Researcher: The target is a bacterial phosphohistidine phosphatase. Its site is mostly loops, with a cluster of basic side chains, exposed aromatic rings and an acidic stretch.

Target: MPKSRTLFLVRHAKSSWDDAGLDDKDRPLNGRGKEEAPKMGKHLAGYSVKPELITSSPAVRALKTAQKIARELGFKKSDVLVNEGLYTFEGGSLTDVIKGFDDKYRSVMLIGHNPAVTALVNELSTTGIDNVPTCGVVLLEFKDTKWKDIGKGSGKLLEFDYPKKLWGQA

Starting 67-residue minibinder: MDEEVERLFESLKELIFRTIGRLSEKRLFFIIFEAYDELAEDLDEEEKEELRRAARRLRAMVRAAFQ

Modelled complex:
């Protein structure tokens, strides 16, 4: 049987622009993002595939998204690993982080930023998407592939969920 | 343009200009893109076009600051 690895690519939930004095790294989730992140975590708890490792950009909006999702998946907030390399807007930089994951983890979730997340989905997946919205989740499957060997077109898109699709109104 | 969107965009401009001496042109462009993309999620096509034009003007201002 081929050994599959799965990757959850998550864009942070909706952020706040209310405090113009904050640096970009420090911008928090807004009210909508605080509501949607735990709802997405609860939705993901219904998936047949569960992450074994949850890692996040150090940006407040990403880390809080990760922690709220992690709680609903049975992780402690402290189980979310901060990775400075995930605070990037370039898909290639995300690939470098993914290639460094320990192969003992068969399923990993990362929380990052657009346009890097969207670009990475389209790089790795055999199926393209237009855009990953805030709090959007893409699940990719890589058959018989070590993390270091992840490459263009090596992943199959299994799921693409986001708040407007799941709970949205017109 | 919606008043809420205008207020949020003004906050973006303030952030950009406050950090222009500390961040690369490329990083500032990505921040502008992320803000546009996030704000546009709930806009109609006319509002998106207005925001796109405002974002384009902001990118031009950033580019000019870098020469």

Modeller: Every structure and outcome here is computed, not measured. Each variant is built on, and compared with, the best design so far. Edited residues are the binder's, and the residues they touch are the target's.

Researcher: T19 in helix 1 grazes D23, and R27 in helix 2 rests on F89. With T19->Q and R27->F, should we expect improvement?

Modeller: Yes, improvement is expected, and both are kept. Q19 hydrogen-bonds to D23, and F27 meets Y87 as well as F89. Longer reach and aromatic packing may both contribute.

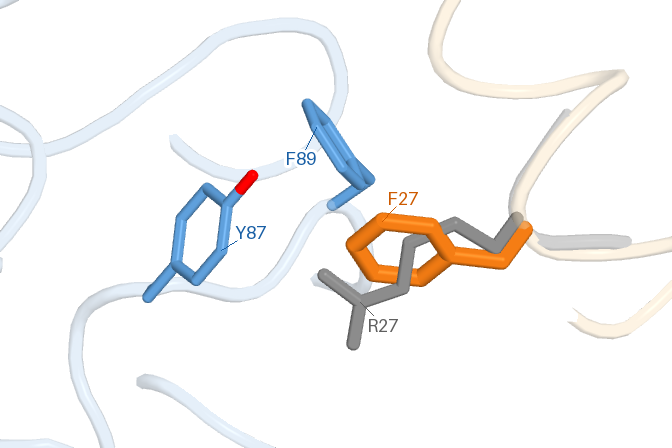
R27->F beside target Y87 and F89, with the old side chain gray, the new one orange and target residues blue. Throughout, dashed lines are the polar contacts of just the one model drawn; the text follows the consensus of the predictions, so the two can differ.

Researcher: In helix 2, E34 bonds with H12 and R61 near acidic D24. E41 forms salt bridges with R11 and K14 and hydrogen bonds with T134. Is the E34->Q, E41->Y variant a poorer binder?

Modeller: Yes, far poorer in prediction. Q34 still hydrogen-bonds to H12 and R61, while Y41 only leans on P133 and K164. Removing two acids from this basic patch is the likely cost.

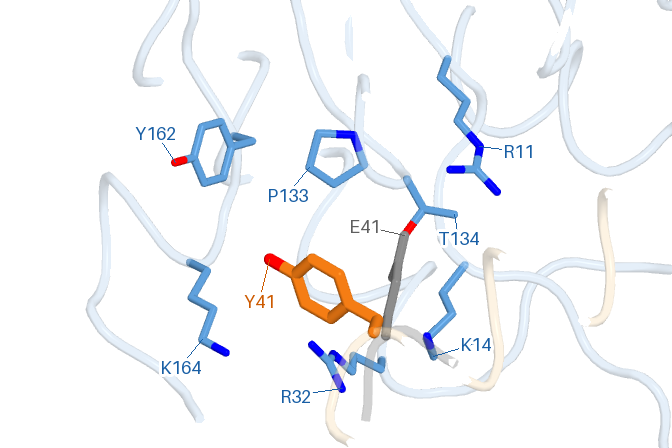
E41->Y among target R11, K14, P133, T134 and K164.

Researcher: F27 touches Y87 and F89, and A35 in helix 2 touches W17. Before I order F27->W with A35->L, does it bind better or worse?

Modeller: Worse; predicted binding drops. Both keep their partners, so the extra bulk may fit poorly.

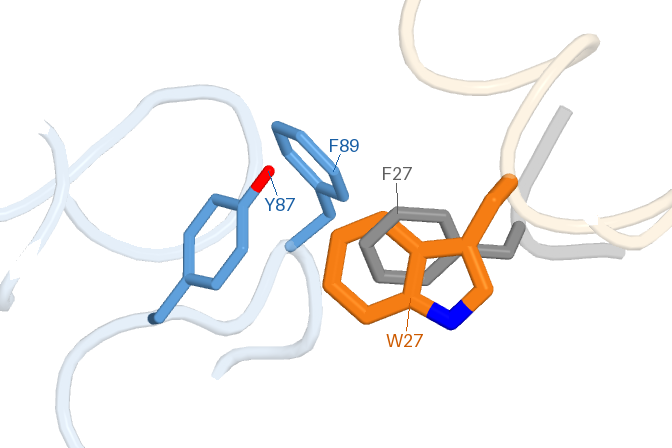
F27->W beside target Y87 and F89.

Researcher: In helix 2, I31 contacts D24 and F89, while D37 pairs with R11 and hydrogen-bonds to N114 and N131. Do I31->H and D37->Q raise, lower or preserve binding?

Modeller: They lower predicted binding sharply. H31 hydrogen-bonds to D24 but leaves F89, and Q37 keeps its hydrogen bonds but loses R11. Either loss could matter.

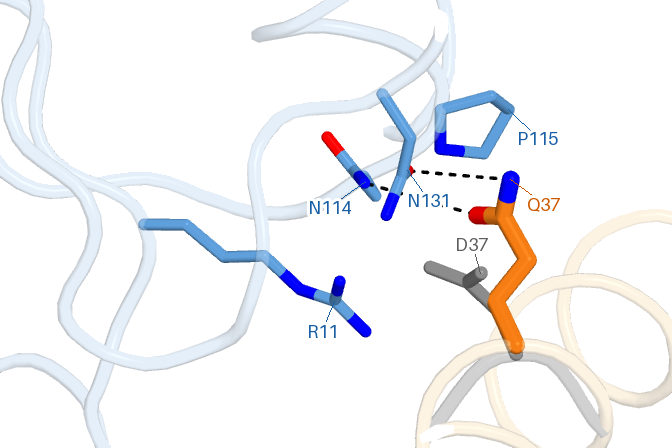
D37->Q near target R11, N114 and N131.

Researcher: R7 in helix 1 forms a salt bridge with D18, as K26 in helix 2 does with E90. Do R7->N and K26->Y favour binding?

Modeller: They are predicted to disfavour it. N7 has no lasting partner, and Y26 hydrogen-bonds to E90, probably a poor exchange for two charge pairs.

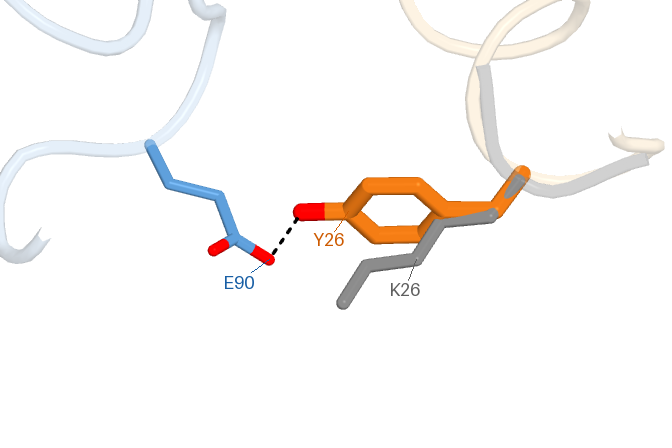
K26->Y beside target E90.

Researcher: In helix 1, E14 touches A20, and L15 only brushes W17, A20 and nearby residues. Do E14->K and L15->M help, hurt or neither?

Modeller: They help predicted binding and are carried forward. The lysine stays on A20, while M15 settles against W17 and A20. Flexible methionine may fit better, and positive charge may suit this acidic loop.

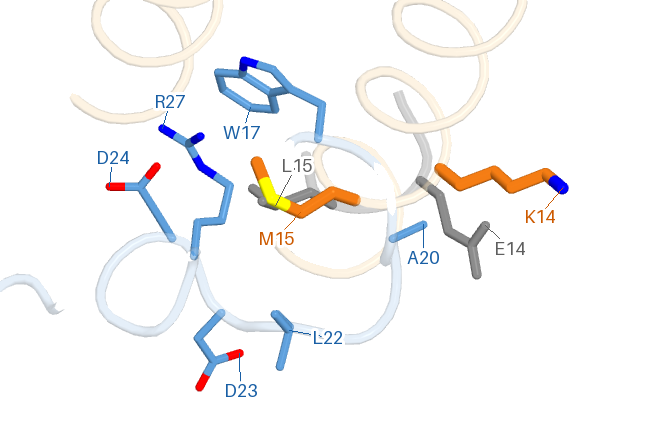
L15->M and E14->K near target W17, A20, D23 and D24.

Researcher: E34 pairs with R61, and E41 with target R11 and K14. Should we expect improvement from E34->R and E41->F?

Modeller: No, expect a steep decline. The binder cannot be placed reliably, so its contacts are unknown. Reversing one charge and removing another plausibly conflicts with the basic patch.

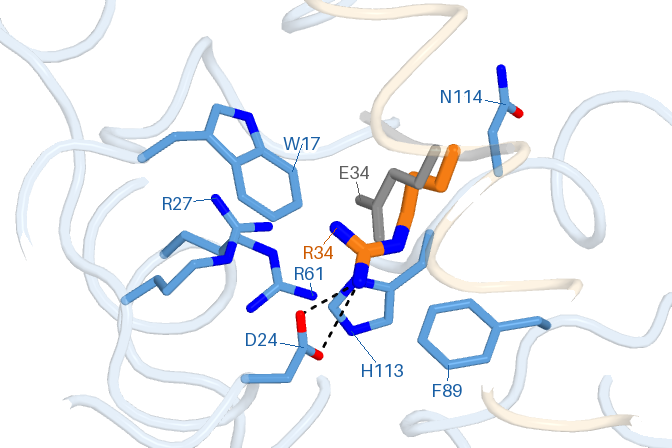
E34->R with target D24, R27 and R61.

Researcher: A35 sits against W17, which L39 in helix 2 just reaches. Is the A35->L, L39->Y variant a poorer binder?

Modeller: Yes, it is modelled as poorer. Both touch W17, and Y39 adds target K14. Crowding around the tryptophan may outweigh the added contact.

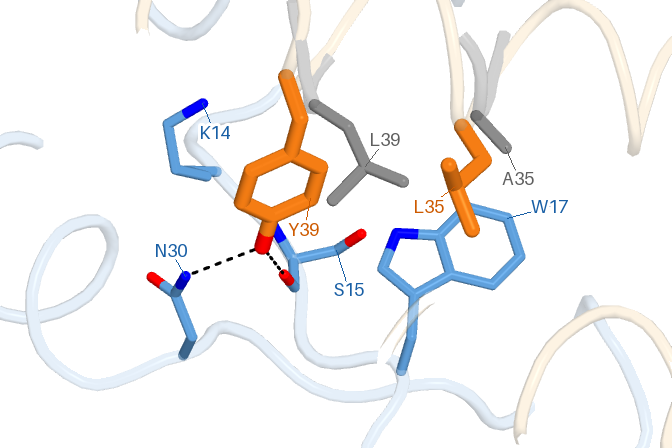
L39->Y and A35->L near target K14, S15 and W17.

Researcher: F27 lies on Y87 and F89, and E34 engages H12 and R61. Would F27->I with E34->Q bind better or worse?

Modeller: Worse, as computed. I27 loses both rings, and Q34 gives up its polar bonds to rest on F89. Either could explain the drop.

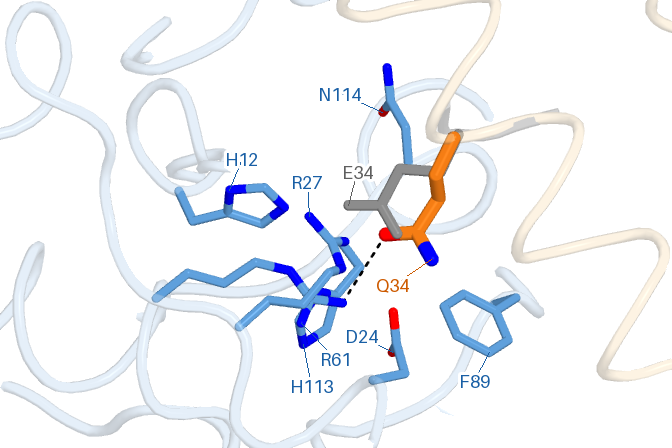
E34->Q among target H12, R61 and F89.

Researcher: R22, in the binder's loop, currently has no stable partner, and A35 touches W17. What do R22->E and A35->L do to binding?

Modeller: They are predicted to lower it. E22 sits near like-charged D23, and L35 stays on W17. Repulsion is possible, but leucine at 35 is a recurring suspect.

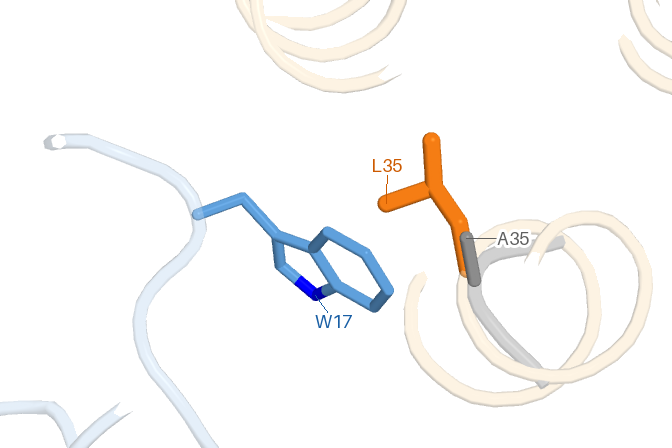
A35->L beside target W17.

Researcher: Q19 hydrogen-bonds to D23, and E34 holds H12 and R61. Do Q19->N and E34->L favour or disfavour binding?

Modeller: They strongly disfavour predicted binding. The shorter N19 hardly reaches D23, and L34 lies against W17 and F89. Hydrophobic contact seems unable to replace the polar bonds.

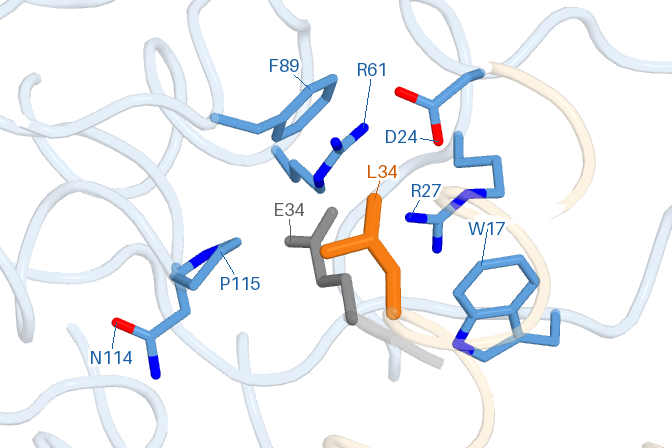
E34->L among target W17, R61 and F89.

Researcher: L8 in helix 1 touches W17 and D18, and F30 in helix 2 covers F89, E90 and P115. How do you rate L8->S with F30->Y?

Modeller: The pair helps in prediction, giving a new best design so far. S8 retains only W17, and Y30 keeps the same partners, so the contacts don't explain the gain.

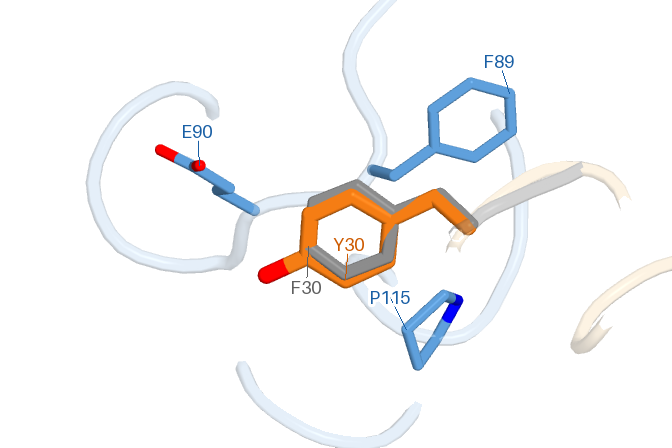
F30->Y against target F89, E90 and P115.

Researcher: F27 contacts Y87 and F89, and E41 now pairs with target R11, K14 and R32. Should F27->Y with E41->F improve the binder?

Modeller: No, expect a large decline. Y27 adds a hydrogen bond to Y87, while F41 rests on P133, Y162 and K164. Losing the glutamate's salt bridges and hydrogen bonds probably dominates.

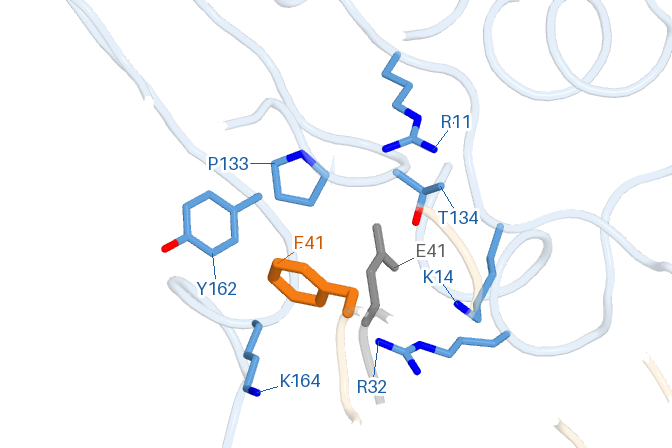
E41->F among target R11, K14, R32, P133, Y162 and K164.

Researcher: L12 in helix 1 touches W17, and F33 in helix 2 touches P115. Is the L12->K, F33->W variant poorer?

Modeller: Yes, its predicted binding is much poorer. K12 stays on W17, W33 adds N114, and binder R18 loses hydrogen bonds to the G21 and L22 backbone. Charge beside W17 or bulk at 33 could be responsible.

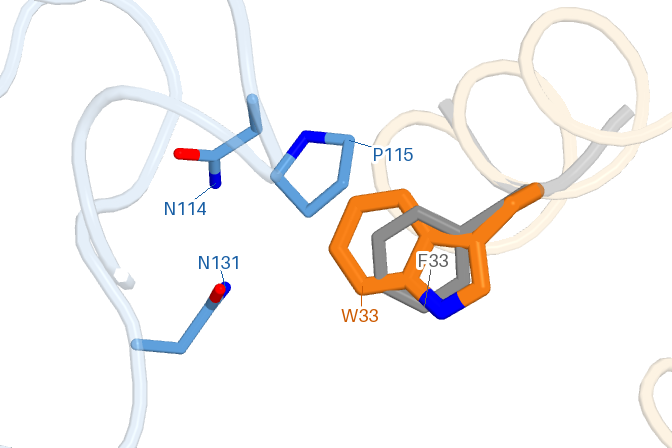
F33->W near target N114, P115 and N131.

Researcher: Q19 bonds to D23, and F27 meets Y87 and F89. If I order Q19->E with F27->P, is it better or worse?

Modeller: Worse; modelled binding drops. E19 puts an acid beside D23, and P27 makes no lasting contact. Repulsion, lost packing and proline's strain on a helix may all contribute.

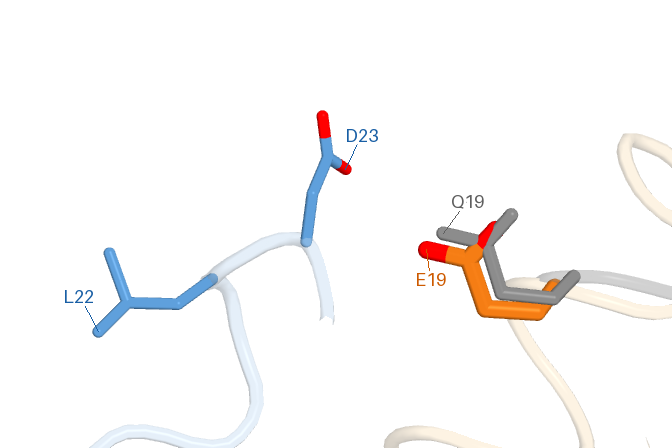
Q19->E beside target L22 and D23.

Researcher: L12 rests on W17, and R22 now pairs with D23. Do L12->G and R22->E raise, lower or preserve binding?

Modeller: They preserve predicted binding and are not adopted. G12 scarcely reaches W17, and E22 sits near D23, suggesting neither old contact is essential.

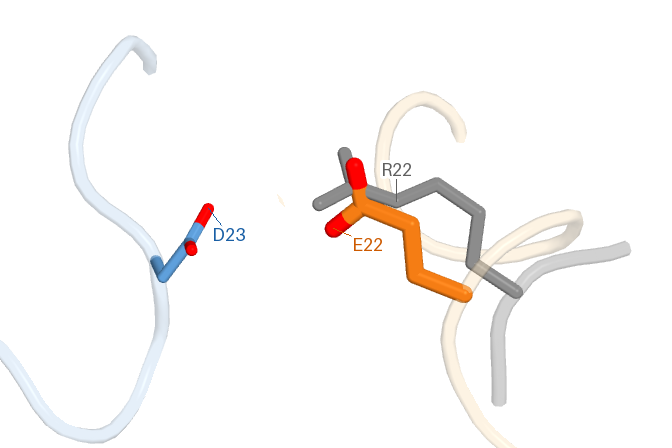
R22->E beside target D23.

Researcher: R18 in helix 1 hydrogen-bonds to the backbone of A20, G21 and L22, and both it and R22 pair with D23. Do R18->F and R22->K favour or disfavour binding?

Modeller: Neither, in prediction, so the arginines stay. F18 lies on A20 and G21, while K22 only grazes D23. Ring packing may offset the lost polar bonds.

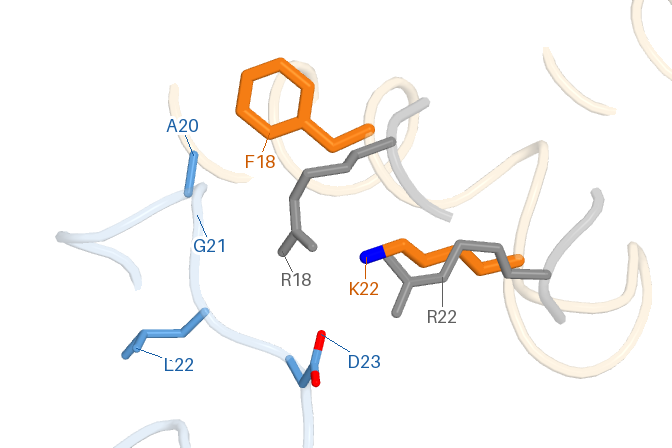
R18->F and R22->K along target A20, G21, L22 and D23.

Researcher: With R18 on that same loop and A35 on W17, do R18->Y and A35->L help or hurt?

Modeller: They hurt computed binding. Y18 touches A20 and G21, L35 touches W17, and binder M15 loses W17. Since a ring at 18 can be tolerated, leucine is the likelier cause.

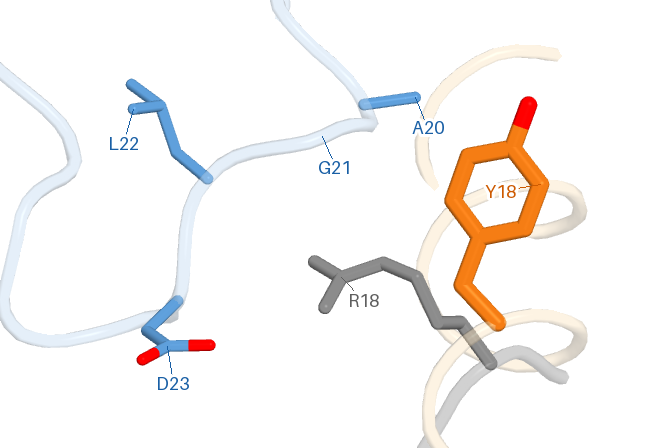
R18->Y along target A20, G21, L22 and D23.

Researcher: F27 touches Y87 and F89, and D37 engages R11, N114 and N131. Should we expect improvement from F27->L and D37->N?

Modeller: No, expect no meaningful change, and neither is kept. L27 retains F89, and N37 hydrogen-bonds to all three partners. Glutamine here loses R11, so length may matter more than charge.

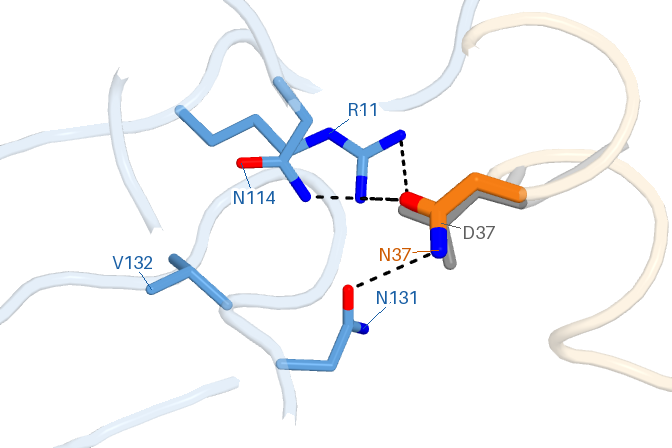
D37->N near target R11, N114 and N131.

Researcher: Which design is best overall?

Modeller: The one carrying L8->S, E14->K, L15->M, T19->Q, R27->F and F30->Y. It is predicted to bind far better than the start, with a confidently modelled interface.

Final design: MDEEVERSFESLKKMIFRQIGRLSEKFLFYIIFEAYDELAEDLDEEEKEELRRAARRLRAMVRAAFQ

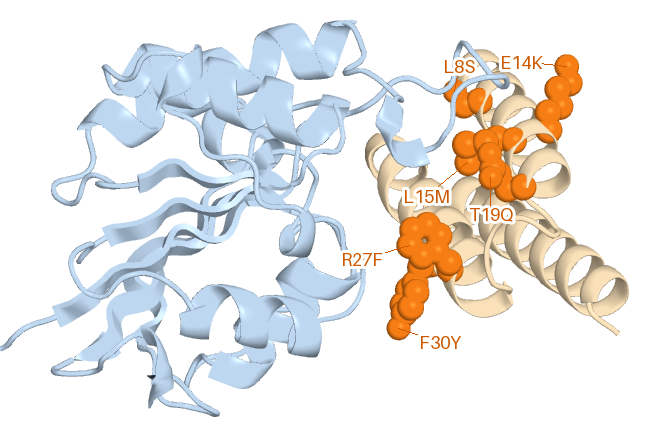
The final complex, with the target pale blue, the binder pale orange and side chains that differ from the start as orange spheres.

Researcher: What does this target want from a binder?

Modeller: The edits come in pairs, so individual roles are inferred. On helix 2, the predictions favour glutamate at 34, facing target H12 and R61, and at 41, facing target R11, K14 and R32. Every variant replacing either fares worse. They also favour a short polar side chain at 37, aspartate or asparagine, and small alanine at 35 against target W17.

Around target F89, they favour phenylalanine at 27, with leucine tolerated, and an aromatic ring at 30. On helix 1, they favour methionine at 15 against target W17, lysine at 14 and glutamine at 19 reaching target D23. Binder positions 18 and 22 look more forgiving.

The predictions argue against removing either key glutamate, placing leucine at 35 or losing the packing at 27. Histidine at 31 with glutamine at 37, and lysine at 12 with tryptophan at 33, are also combinations to avoid.